# Fitting a Helical Binder to Nucleoredoxin-like 2: A Study in Substitutions

The target is nucleoredoxin-like 2, a protein of the thioredoxin-like family; the chain used here may be one domain of it.

Target, nucleoredoxin-like 2 from Amniota: MVDVLAGRRLMTREGASVEAEAALQNKVVALYFAAAGCALSRDFTPLLCDFYAALRPAPFEVVFVSADCSAQEMRDFMREQHGAWLALPFHDPCRHELKQRYNVTTTPKLVIVKQNGEVITHKGRKQIRERGLACFQSWVQAADIFQNFSG

The binder is a helical miniprotein of 84 residues.

Starting design: SSMSRRIRQFLEPPERIFRVRQKIRKASEPEDALSFLAELIRIVRRMKEKAEDEELKEFAEELEREFERLYRRVERERRRRERQ

The predicted pose of the binder on its target:
């Protein structure tokens, strides 16, 4: 389980609450730092949607970490453009803790992490653009989770 | 390794879907988008036919419904443009 999310709850695009530990267990986790007001975030989000949808049966999850100015902007962004992934609630201070932990200074940023919170890559956006789904194979090997999957 | 082989087998149809979806987003004409959607429908029908487990079959069925719905929507838009 990603250690900085231990004991927290995440929300679905529809607003339902789920426990982070249960939702992220045994998955490659992508932390998606983005904001509706950022044109580059709006440009990248559809590509991430296609990537996520193509990987739905795979052990892959996205957690949106909003840099929006208000909860309403965050909800509108999720409703209008996001895939069926998860998000930290707008008022959870973990939004700021994750930004500091992973040294995120600009948006969009897609940081791929292991279950223990270690970074697999800070360059998930670039890798998706350049390699498509092949980059997931690399992430899965680095995360060492397919030993359980191949069983 | 067998793990690497299973990852490749698992990812091969999704990779094709991902690439064709990107072509659809870049298509400027409804006719091109319809052609790419027809290709997506063929891919997912083959996935459904070859699915070895229920989870993959359900995934393929959901994608099939989605792509057929999108196909009909783009076809309606094409018809509206022809009337203008």
């Amino acid at each position: 389980m990603v250690d900085v999310l231990a004991g927290r709850r995440l929300m679905t695009r529809e607003g339902a609450s789920v426990e982070a530990e249960a939702a992220l267990q045994n998955k490659v986790v992508a932390l998606y730092f983005a904001a509706a007001g950022c044109a580059l975030s709006r440009d990248f989000t559809p590509l991430l949607c296609d990537f996520y949808a193509a990987l739905r049966p795979a052990p892959f999850e996205v957690v949106f970490v909003s840099a929006d100015c208000s909860a309403q902007e965050m909800r509108d962004f999720m409703r209008e453009q996001h895939g069926a992934w998860l998000a930290l609630p707008f008022h959870d201070p973990c939004r700021h803790e994750l930004k500091q932990r992973y040294n995120v200074t600009t948006t969009p940023k897609l940081v791929i992490v292991k279950q223990n919170g270690e970074v697999i890559t800070h360059k998930g956006r670039k890798q998706i653009r350049e390699r498509g789904l092949a980059c997931f194979q690399s992430w899965v090997q680095a995360a060492d989770i397919f030993q359980n999957f191949s069983g | 390794s067998s793990m690497s082989r299973r990852i490749r087998q698992f990812l091969e149809p999704p990779e094709r879907i991902f690439r064709v979806r990107q072509k659809i987003r870049k298509a400027s004409e409804p006719e091109d988008a319809l052609s790419f959607l027809a290709e997506l429908i063929r891919i997912v029908r083959r996935m459904k036919e070859k699915a070895e487990d229920e989870e993959l079959k359900e995934f393929a069925e959901e994608l099939e419904r989605e792509f057929e719905r999108l196909y009909r929507r783009v076809e309606r838009e094409r018809r509206r443009r022809e009337r203008q």

Every structure and every outcome below is computed by a predictive model, not measured in a laboratory, and whether any of these designs really binds is unknown.

In the starting model, helix 1 of the binder does most of the work. Near its beginning, Met3 and Ile7 meet the target's Phe146, Ser4 hydrogen-bonds to Gln137, and Phe10 rests on Pro57, Ala58 and Phe149. Further along, Leu11 packs against Phe136 and Gln137, while Glu15 hydrogen-bonds to the backbone of Leu133. Phe18 fills a pocket lined by Leu47, Asp50, Phe51, Gly132 and Leu133. Arg21 and Arg25 both pair with the acidic Asp50. Helix 3 adds a smaller contact: Phe59 covers Arg56 and Pro57, and Glu62 forms a salt bridge with Arg56.

## 1. Leucine for Glu55, tryptophan for Phe59

The first mutant carries two substitutions on helix 3 of the binder: leucine in place of Glu55 and tryptophan in place of Phe59. Glu55 only grazes the target's Pro57, whereas Phe59 packs on Arg56 and Pro57.

Our model suggests that this pair hinders recognition of the target, so the starting design remains the running best. The mutant has no reliable predicted placement, which leaves no new contacts to read. Tryptophan's extra bulk may be hard to fit here, but the two substitutions are not separated.

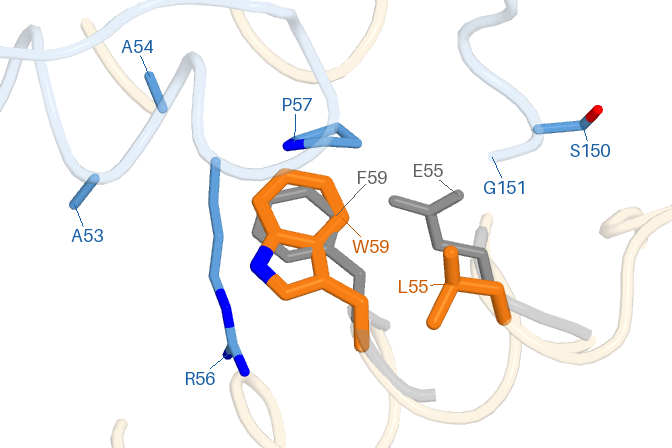
Leucine in place of Glu55 and tryptophan in place of Phe59, near the target's Arg56 and Pro57; old side chains are gray, new ones orange and target residues blue. Each close-up shows one of several predicted models, with close polar atoms joined by dashes; the discussion ignores those that don't recur across predictions.

## 2. Leucine for Ser4

This mutant has leucine in place of Ser4, near the start of helix 1. The serine hydrogen-bonds to the target's Gln137.

The variant is predicted to be a looser binder than the running best, and it is not carried forward. The model cannot place it with confidence. Leucine is larger than serine and its side chain cannot hydrogen-bond, so it plausibly suits the space beside Gln137 less well.

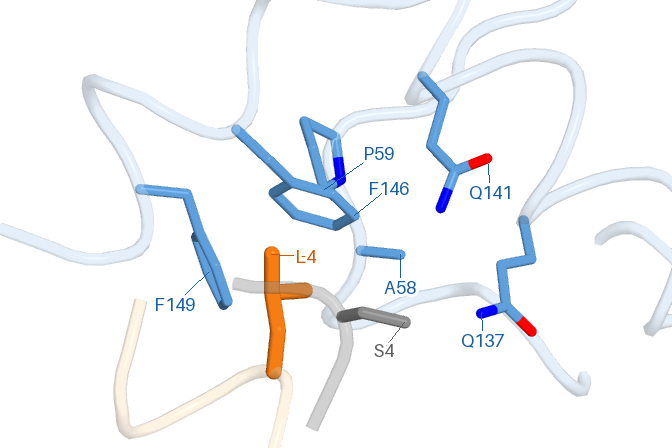
Leucine in place of Ser4, laid onto the earlier design's pose, with the target's Gln137, Gln141 and Phe146 among the residues drawn.

## 3. Tyrosine for Phe18, valine for Arg25

Two substitutions fall on the later part of helix 1: tyrosine in place of Phe18 and valine in place of Arg25. Phe18 sits among the target's Leu47, Asp50, Phe51, Gly132 and Leu133. Arg25 packs on Pro46 and forms a salt bridge with Asp50.

In this variant, the binder's hold on the target is predicted to be weaker, and the running best stands. No dependable pose emerges. Valine cannot replace arginine's charge opposite Asp50, which may contribute, though tyrosine's share remains unknown.

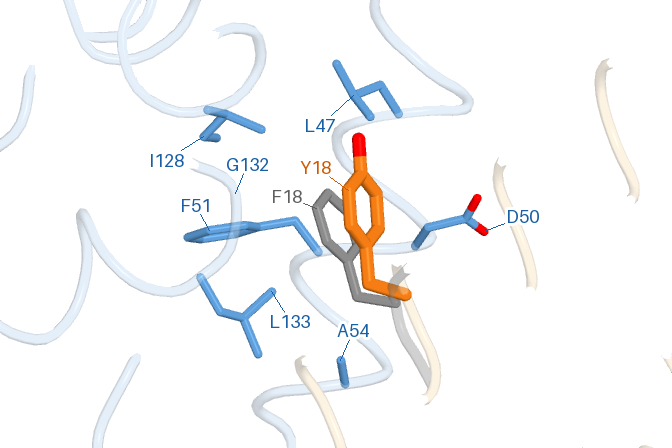
Tyrosine in place of Phe18, laid onto the earlier design's pose, beside the target's Leu47, Asp50, Phe51 and Leu133.

## 4. Histidine for Phe59

Here histidine stands in place of Phe59 on helix 3, with nothing else altered. The phenylalanine packs on the target's Arg56 and Pro57.

Introducing histidine is expected to raise binding to the target, and this mutant becomes the running best. The new side chain still packs on Arg56 and also hydrogen-bonds to that residue's backbone. Histidine is both aromatic and polar, so it can plausibly exchange some greasy contact for a hydrogen bond that phenylalanine cannot make.

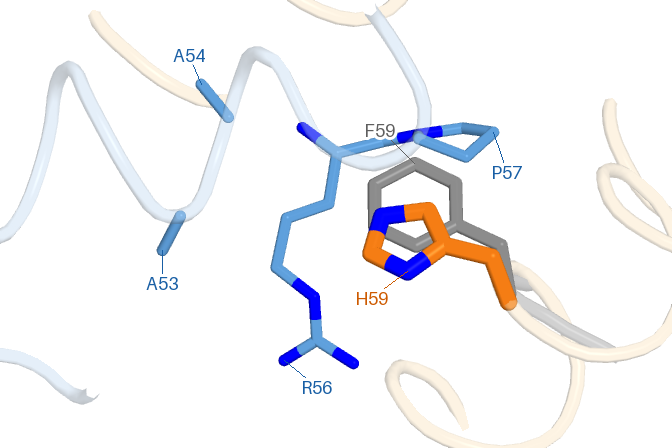
Histidine in place of Phe59, beside the target's Ala53, Ala54, Arg56 and Pro57.

## 5. Tyrosine for Ser4

Tyrosine now takes the place of Ser4. In the running best, the serine's backbone hydrogen-bonds to the target's Gln137, and the residue also hydrogen-bonds to Gln141.

The likely effect, by prediction, is that binding gets much weaker; the histidine mutant stays in front. The model offers no trustworthy placement. Tyrosine can hydrogen-bond, so its much greater size is the likelier obstacle in this pose.

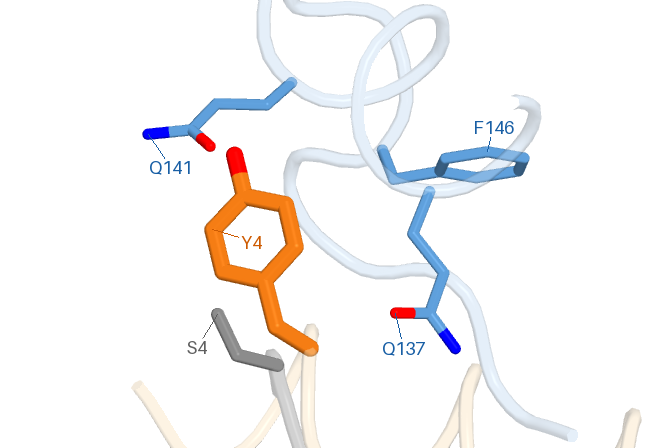
Tyrosine in place of Ser4, near the target's Gln137, Gln141 and Phe146.

## 6. Histidine for Leu11, methionine for Leu56

This mutant combines histidine in place of Leu11 on helix 1 with methionine in place of Leu56 on helix 3. Leu11 packs on the target's Phe136 and Gln137, and Leu56 on Pro57.

Our model suggests that the pair strongly hinders recognition of the target, and it is set aside. The predicted pose is too uncertain to interpret. Histidine is more polar than leucine, a possible drawback against Phe136, but the methionine cannot be ruled out as a cause.

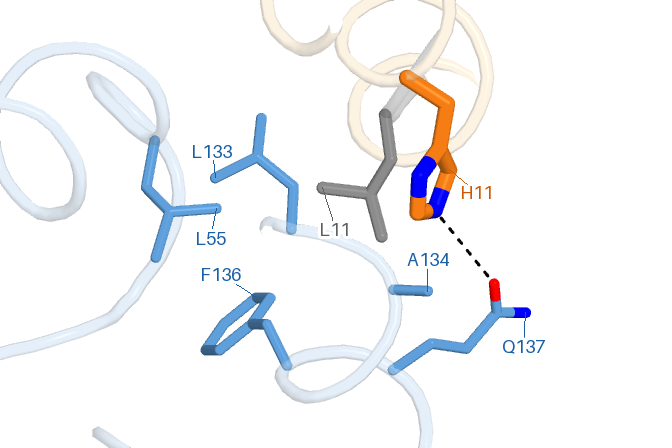
Histidine in place of Leu11, with the target's Leu133, Phe136 and Gln137 among the residues drawn.

## 7. Asparagine for Ser4

Position 4 changes again, with asparagine in place of the serine that hydrogen-bonds to the target's Gln137 and Gln141.

The asparagine variant is predicted to be a far looser binder than the running best, which is retained. Once more, no firm pose results. Asparagine keeps a polar side chain, so polarity alone does not appear to satisfy this position; like leucine and tyrosine, it is larger than serine.

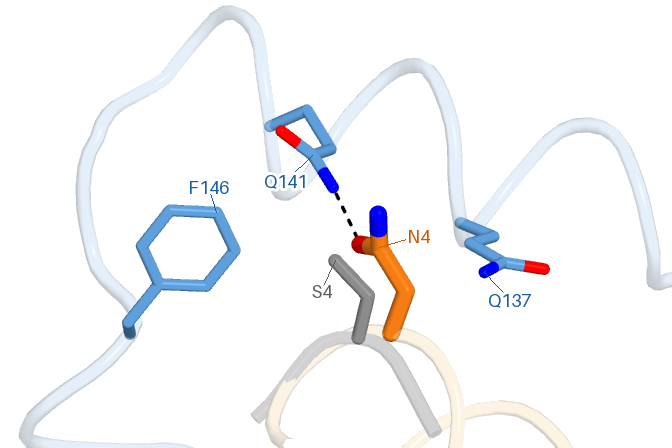
Asparagine in place of Ser4, near the target's Gln137, Gln141 and Phe146.

## 8. Glutamine for Arg6, leucine for Ile7

Two neighbors on helix 1 change together: glutamine in place of Arg6 and leucine in place of Ile7. In the running best, Arg6 has no steady contact with the target, while Ile7 packs on Gln137 and Phe149.

In this variant, the binder's hold on the target is predicted to be stronger, and both substitutions are carried forward. Gln6 now packs on Phe149. Leu7 keeps both of the isoleucine's contacts and adds Val140, while the backbone hydrogen bond from Ser4 to Gln137 disappears. The added nonpolar contact at Leu7 may help, although the pair's effects are not separated.

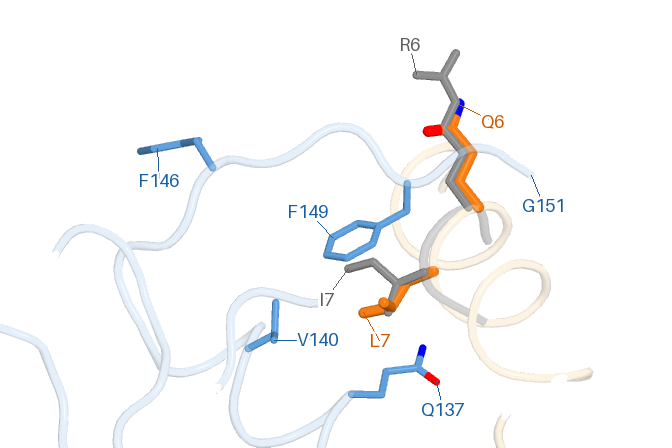
Glutamine in place of Arg6 and leucine in place of Ile7, near the target's Gln137, Val140 and Phe149.

## 9. Tyrosine for Glu15

Tyrosine replaces Glu15, midway along helix 1. The glutamate packs on the target's Leu133 and hydrogen-bonds to its backbone.

Introducing tyrosine is expected to lower binding to the target severely, so the previous mutant remains the running best. There is no confident arrangement to examine. The substitution removes a compact, charged carboxylate and brings in a bulky ring, which probably disrupts the contact with Leu133.

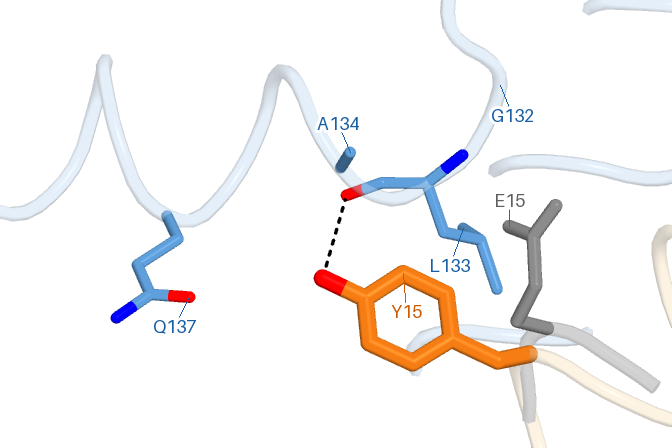
Tyrosine in place of Glu15, beside the target's Gly132, Leu133, Ala134 and Gln137.

## 10. Methionine for Gln6, phenylalanine for Leu7, glutamate for His59

Three substitutions arrive together: methionine in place of Gln6, phenylalanine in place of Leu7 and glutamate in place of His59. Gln6 packs on the target's Phe149; Leu7 touches Gln137, Val140 and Phe149; His59 packs on Arg56 and Pro57 and hydrogen-bonds to the backbone of Arg56.

The likely effect, by prediction, is that binding gets much weaker, and none of the three is kept. The model finds no stable answer for the pose. Glutamate's charge might have been expected to suit Arg56, so simple charge matching does not explain the result, and the cause cannot be assigned to any one substitution.

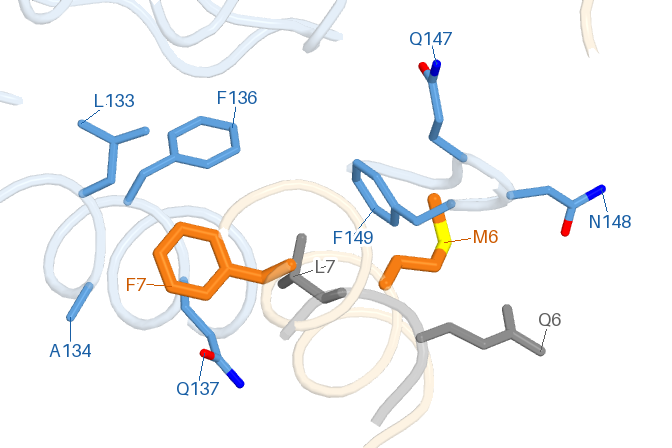
Methionine in place of Gln6 and phenylalanine in place of Leu7, laid onto the earlier design's pose, near the target's Gln137 and Phe149.

## 11. Tyrosine for Arg8

Tyrosine stands in place of Arg8 on helix 1. The arginine makes only glancing contact with the target's Gln137.

Our model suggests that this substitution strongly hinders recognition of the target, and the running best is unchanged. No settled pose is available. So slight an original contact does not account for so large a predicted loss, and the reason stays open.

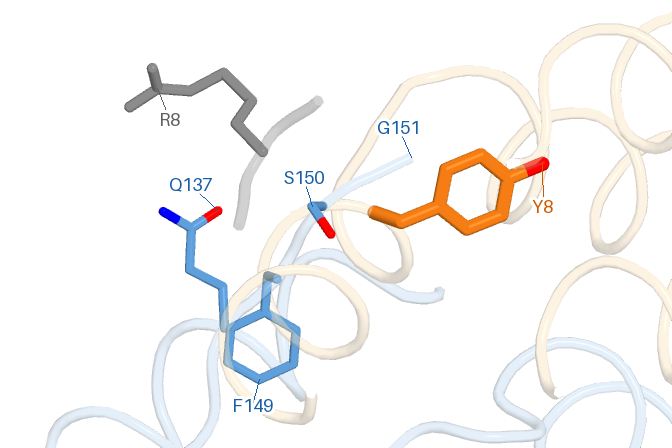
Tyrosine in place of Arg8, laid onto the earlier design's pose, near the target's Gln137, Phe149 and Ser150.

## 12. Phenylalanine for Leu11, methionine for Lys50

This mutant has phenylalanine in place of Leu11 and, on helix 2, methionine in place of Lys50. Leu11 packs on the target's Phe136 and Gln137; Lys50 merely brushes Gly151.

The double variant is predicted to be a far looser binder than the running best, and it goes no further. Its placement is unresolved. Phenylalanine is nonpolar like leucine but larger, so crowding at position 11 is a reasonable suspicion, not an isolated effect.

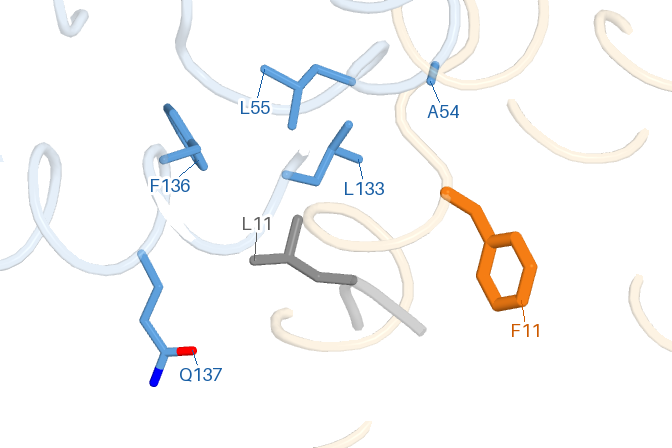
Phenylalanine in place of Leu11, laid onto the earlier design's pose, with the target's Leu133, Phe136 and Gln137 among the residues drawn.

## 13. Alanine for Leu11

Alanine alone now replaces Leu11, the residue that packs on the target's Phe136 and Gln137.

In the alanine variant, the binder's hold on the target is predicted to be far weaker, and leucine is retained. The model again gives no usable pose. Because this substitution stands alone, it is the clearest evidence at the position: alanine is nonpolar but small, and the lost bulk probably matters.

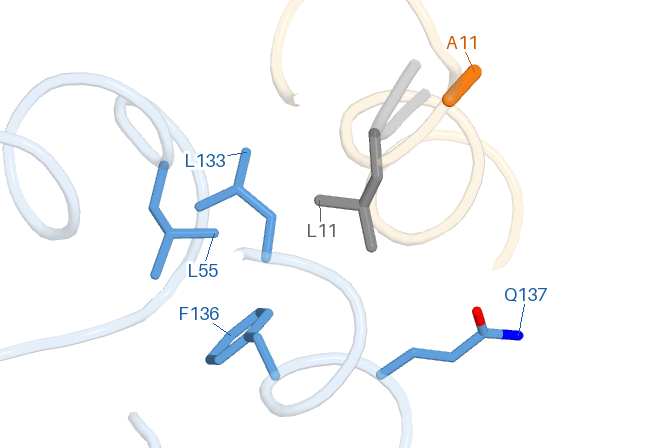
Alanine in place of Leu11, near the target's Leu55, Leu133, Phe136 and Gln137.

## 14. Threonine for Ser2, leucine for Pro14

Two substitutions on helix 1 come next: threonine in place of Ser2 and leucine in place of Pro14. Ser2 has no steady contact with the target, and Pro14 packs on Ala54.

Introducing the pair is expected to raise binding to the target, and the mutant becomes the running best. Thr2 still makes no steady contact, and Leu14 only skims Ala54 and Leu133. The binder as a whole shifts, however. Leu7 leaves Gln137, Val140 and Phe149 for Ala58, and His59 gains a hydrogen bond to the backbone of Ala54. The new placement, more than any direct contact from the substituted residues, may explain the gain.

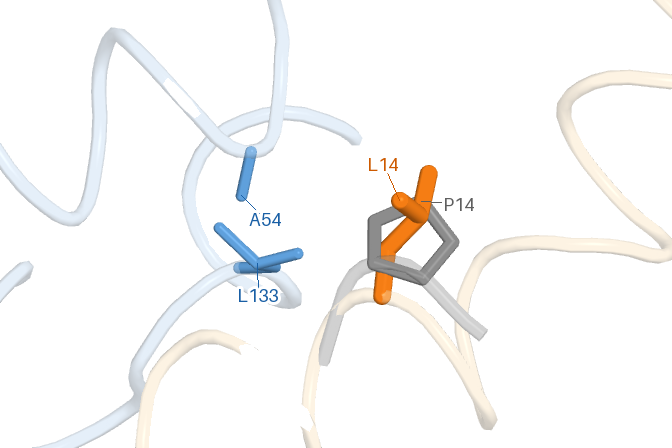
Leucine in place of Pro14, beside the target's Ala54 and Leu133.

## 15. Methionine for Leu7, methionine for Arg21

Methionine enters twice on helix 1, in place of Leu7 and of Arg21. In the shifted pose, Leu7 packs on the target's Ala58 and Arg21 on Asp50.

The likely effect, by prediction, is that binding gets much weaker, and the running best holds. This time the contacts can be read: Met7 packs on Leu55 instead of Ala58, while Met21 still packs on Asp50. Methionine lacks arginine's positive charge beside that acidic residue, a plausible cost, but the change at position 7 may matter as well.

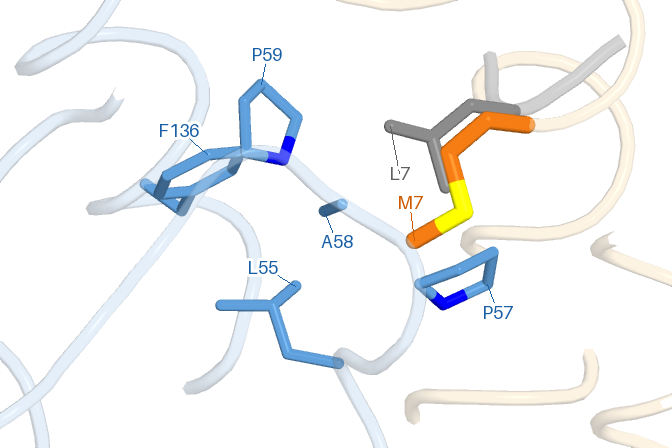
Methionine in place of Leu7, near the target's Leu55, Pro57 and Ala58.

## 16. Phenylalanine for Glu15, glutamate for Arg19

The next mutant has phenylalanine in place of Glu15 and glutamate in place of Arg19. Glu15 packs on the target's Leu133 and hydrogen-bonds to its backbone; Arg19 lightly touches Ile128, Arg129, Arg131 and Gly132.

Our model suggests that the pair strongly hinders recognition of the target, and neither substitution is adopted. The pose is not reliably defined. Phenylalanine cannot make glutamate's side-chain hydrogen bond, which may be part of the loss, though the effect of Glu19 is not isolated.

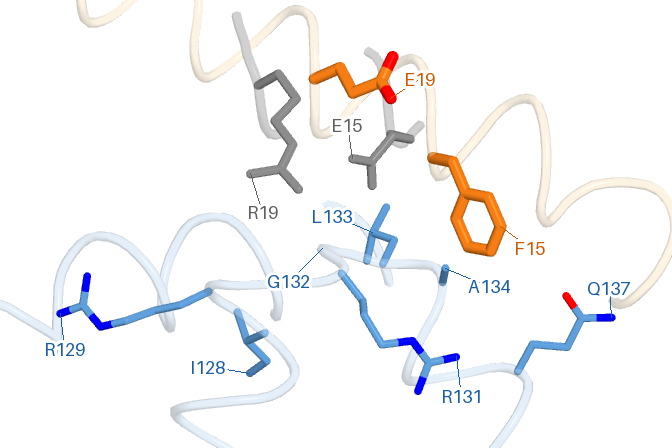
Phenylalanine in place of Glu15 and glutamate in place of Arg19, near the target's Arg129, Arg131 and Leu133.

## 17. Leucine for Met3, tyrosine for Ser4, glutamine for Glu55

Three substitutions are made together: leucine in place of Met3, tyrosine in place of Ser4 and glutamine in place of Glu55. In the shifted pose, neither Met3 nor Ser4 has a steady contact with the target, and Glu55 just grazes Pro57.

The triple variant is predicted to be a tighter binder than the running best, and it takes that place. Tyr4 packs on Pro59 and Phe146, Leu3 lightly touches Pro57, and Gln55 grazes Pro57 much as the glutamate did. Tyrosine's aromatic ring suits such nonpolar neighbors and is the likeliest contributor, although the three are not tested apart.

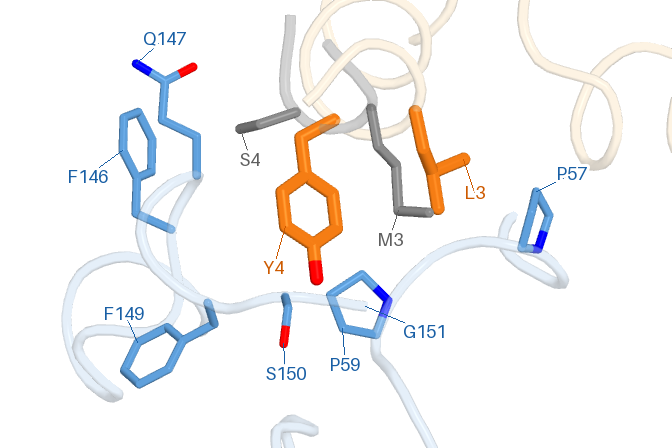
Leucine in place of Met3 and tyrosine in place of Ser4, near the target's Pro57, Pro59 and Phe146.

## The overall best

The triple mutant is the overall best, and its binding is predicted to be far stronger than that of the starting design.

Final design: STLYRQLRQFLEPLERIFRVRQKIRKASEPEDALSFLAELIRIVRRMKEKAEDEQLKEHAEELEREFERLYRRVERERRRRERQ

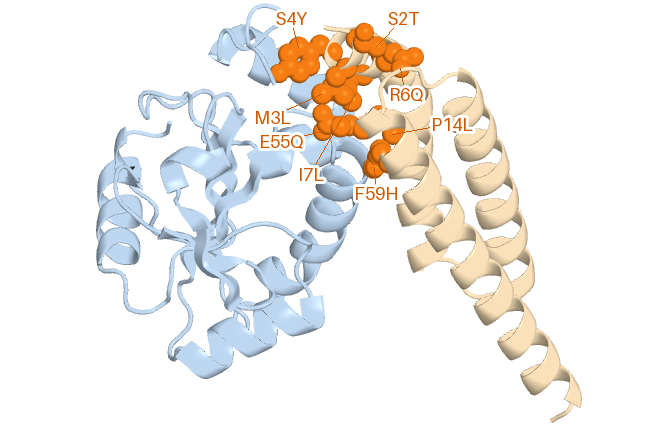
The whole final complex, with the target in pale blue, the binder in pale orange and the side chains that differ from the start shown as orange spheres.

## What this target wants from a binder

The predictions favor a long helix whose nonpolar side chains are matched closely to the target's surface, with charged and polar groups at particular points. Position 11 asks for leucine: alanine alone is predicted to fail badly, and histidine and phenylalanine fare no better in combinations. Position 7 also favors leucine, though its rivals were never tested alone. Phe18 fills the pocket around Leu47 and Phe51, and keeping it is prudent, since its only replacement came with the loss of Arg25.

Among the polar positions, Glu15 is best kept for its hydrogen bond to the backbone of Leu133; both aromatic replacements do poorly, one of them tested alone. Arginines at 21 and 25 suit the acidic Asp50, though neither was isolated. On helix 3, histidine at position 59 is favored over phenylalanine in a direct comparison, and Glu62 offers Arg56 an opposite charge, a pairing that was never varied.

Position 4 teaches that context matters. Tyrosine is predicted to do badly there in the early pose, yet it belongs to the best design once the binder has shifted and Pro59 and Phe146 come within reach. What the predictions advise against is resizing Leu11, replacing Glu15 with an aromatic residue, or putting tyrosine at Arg8, even where the visible contact is too slight to say why.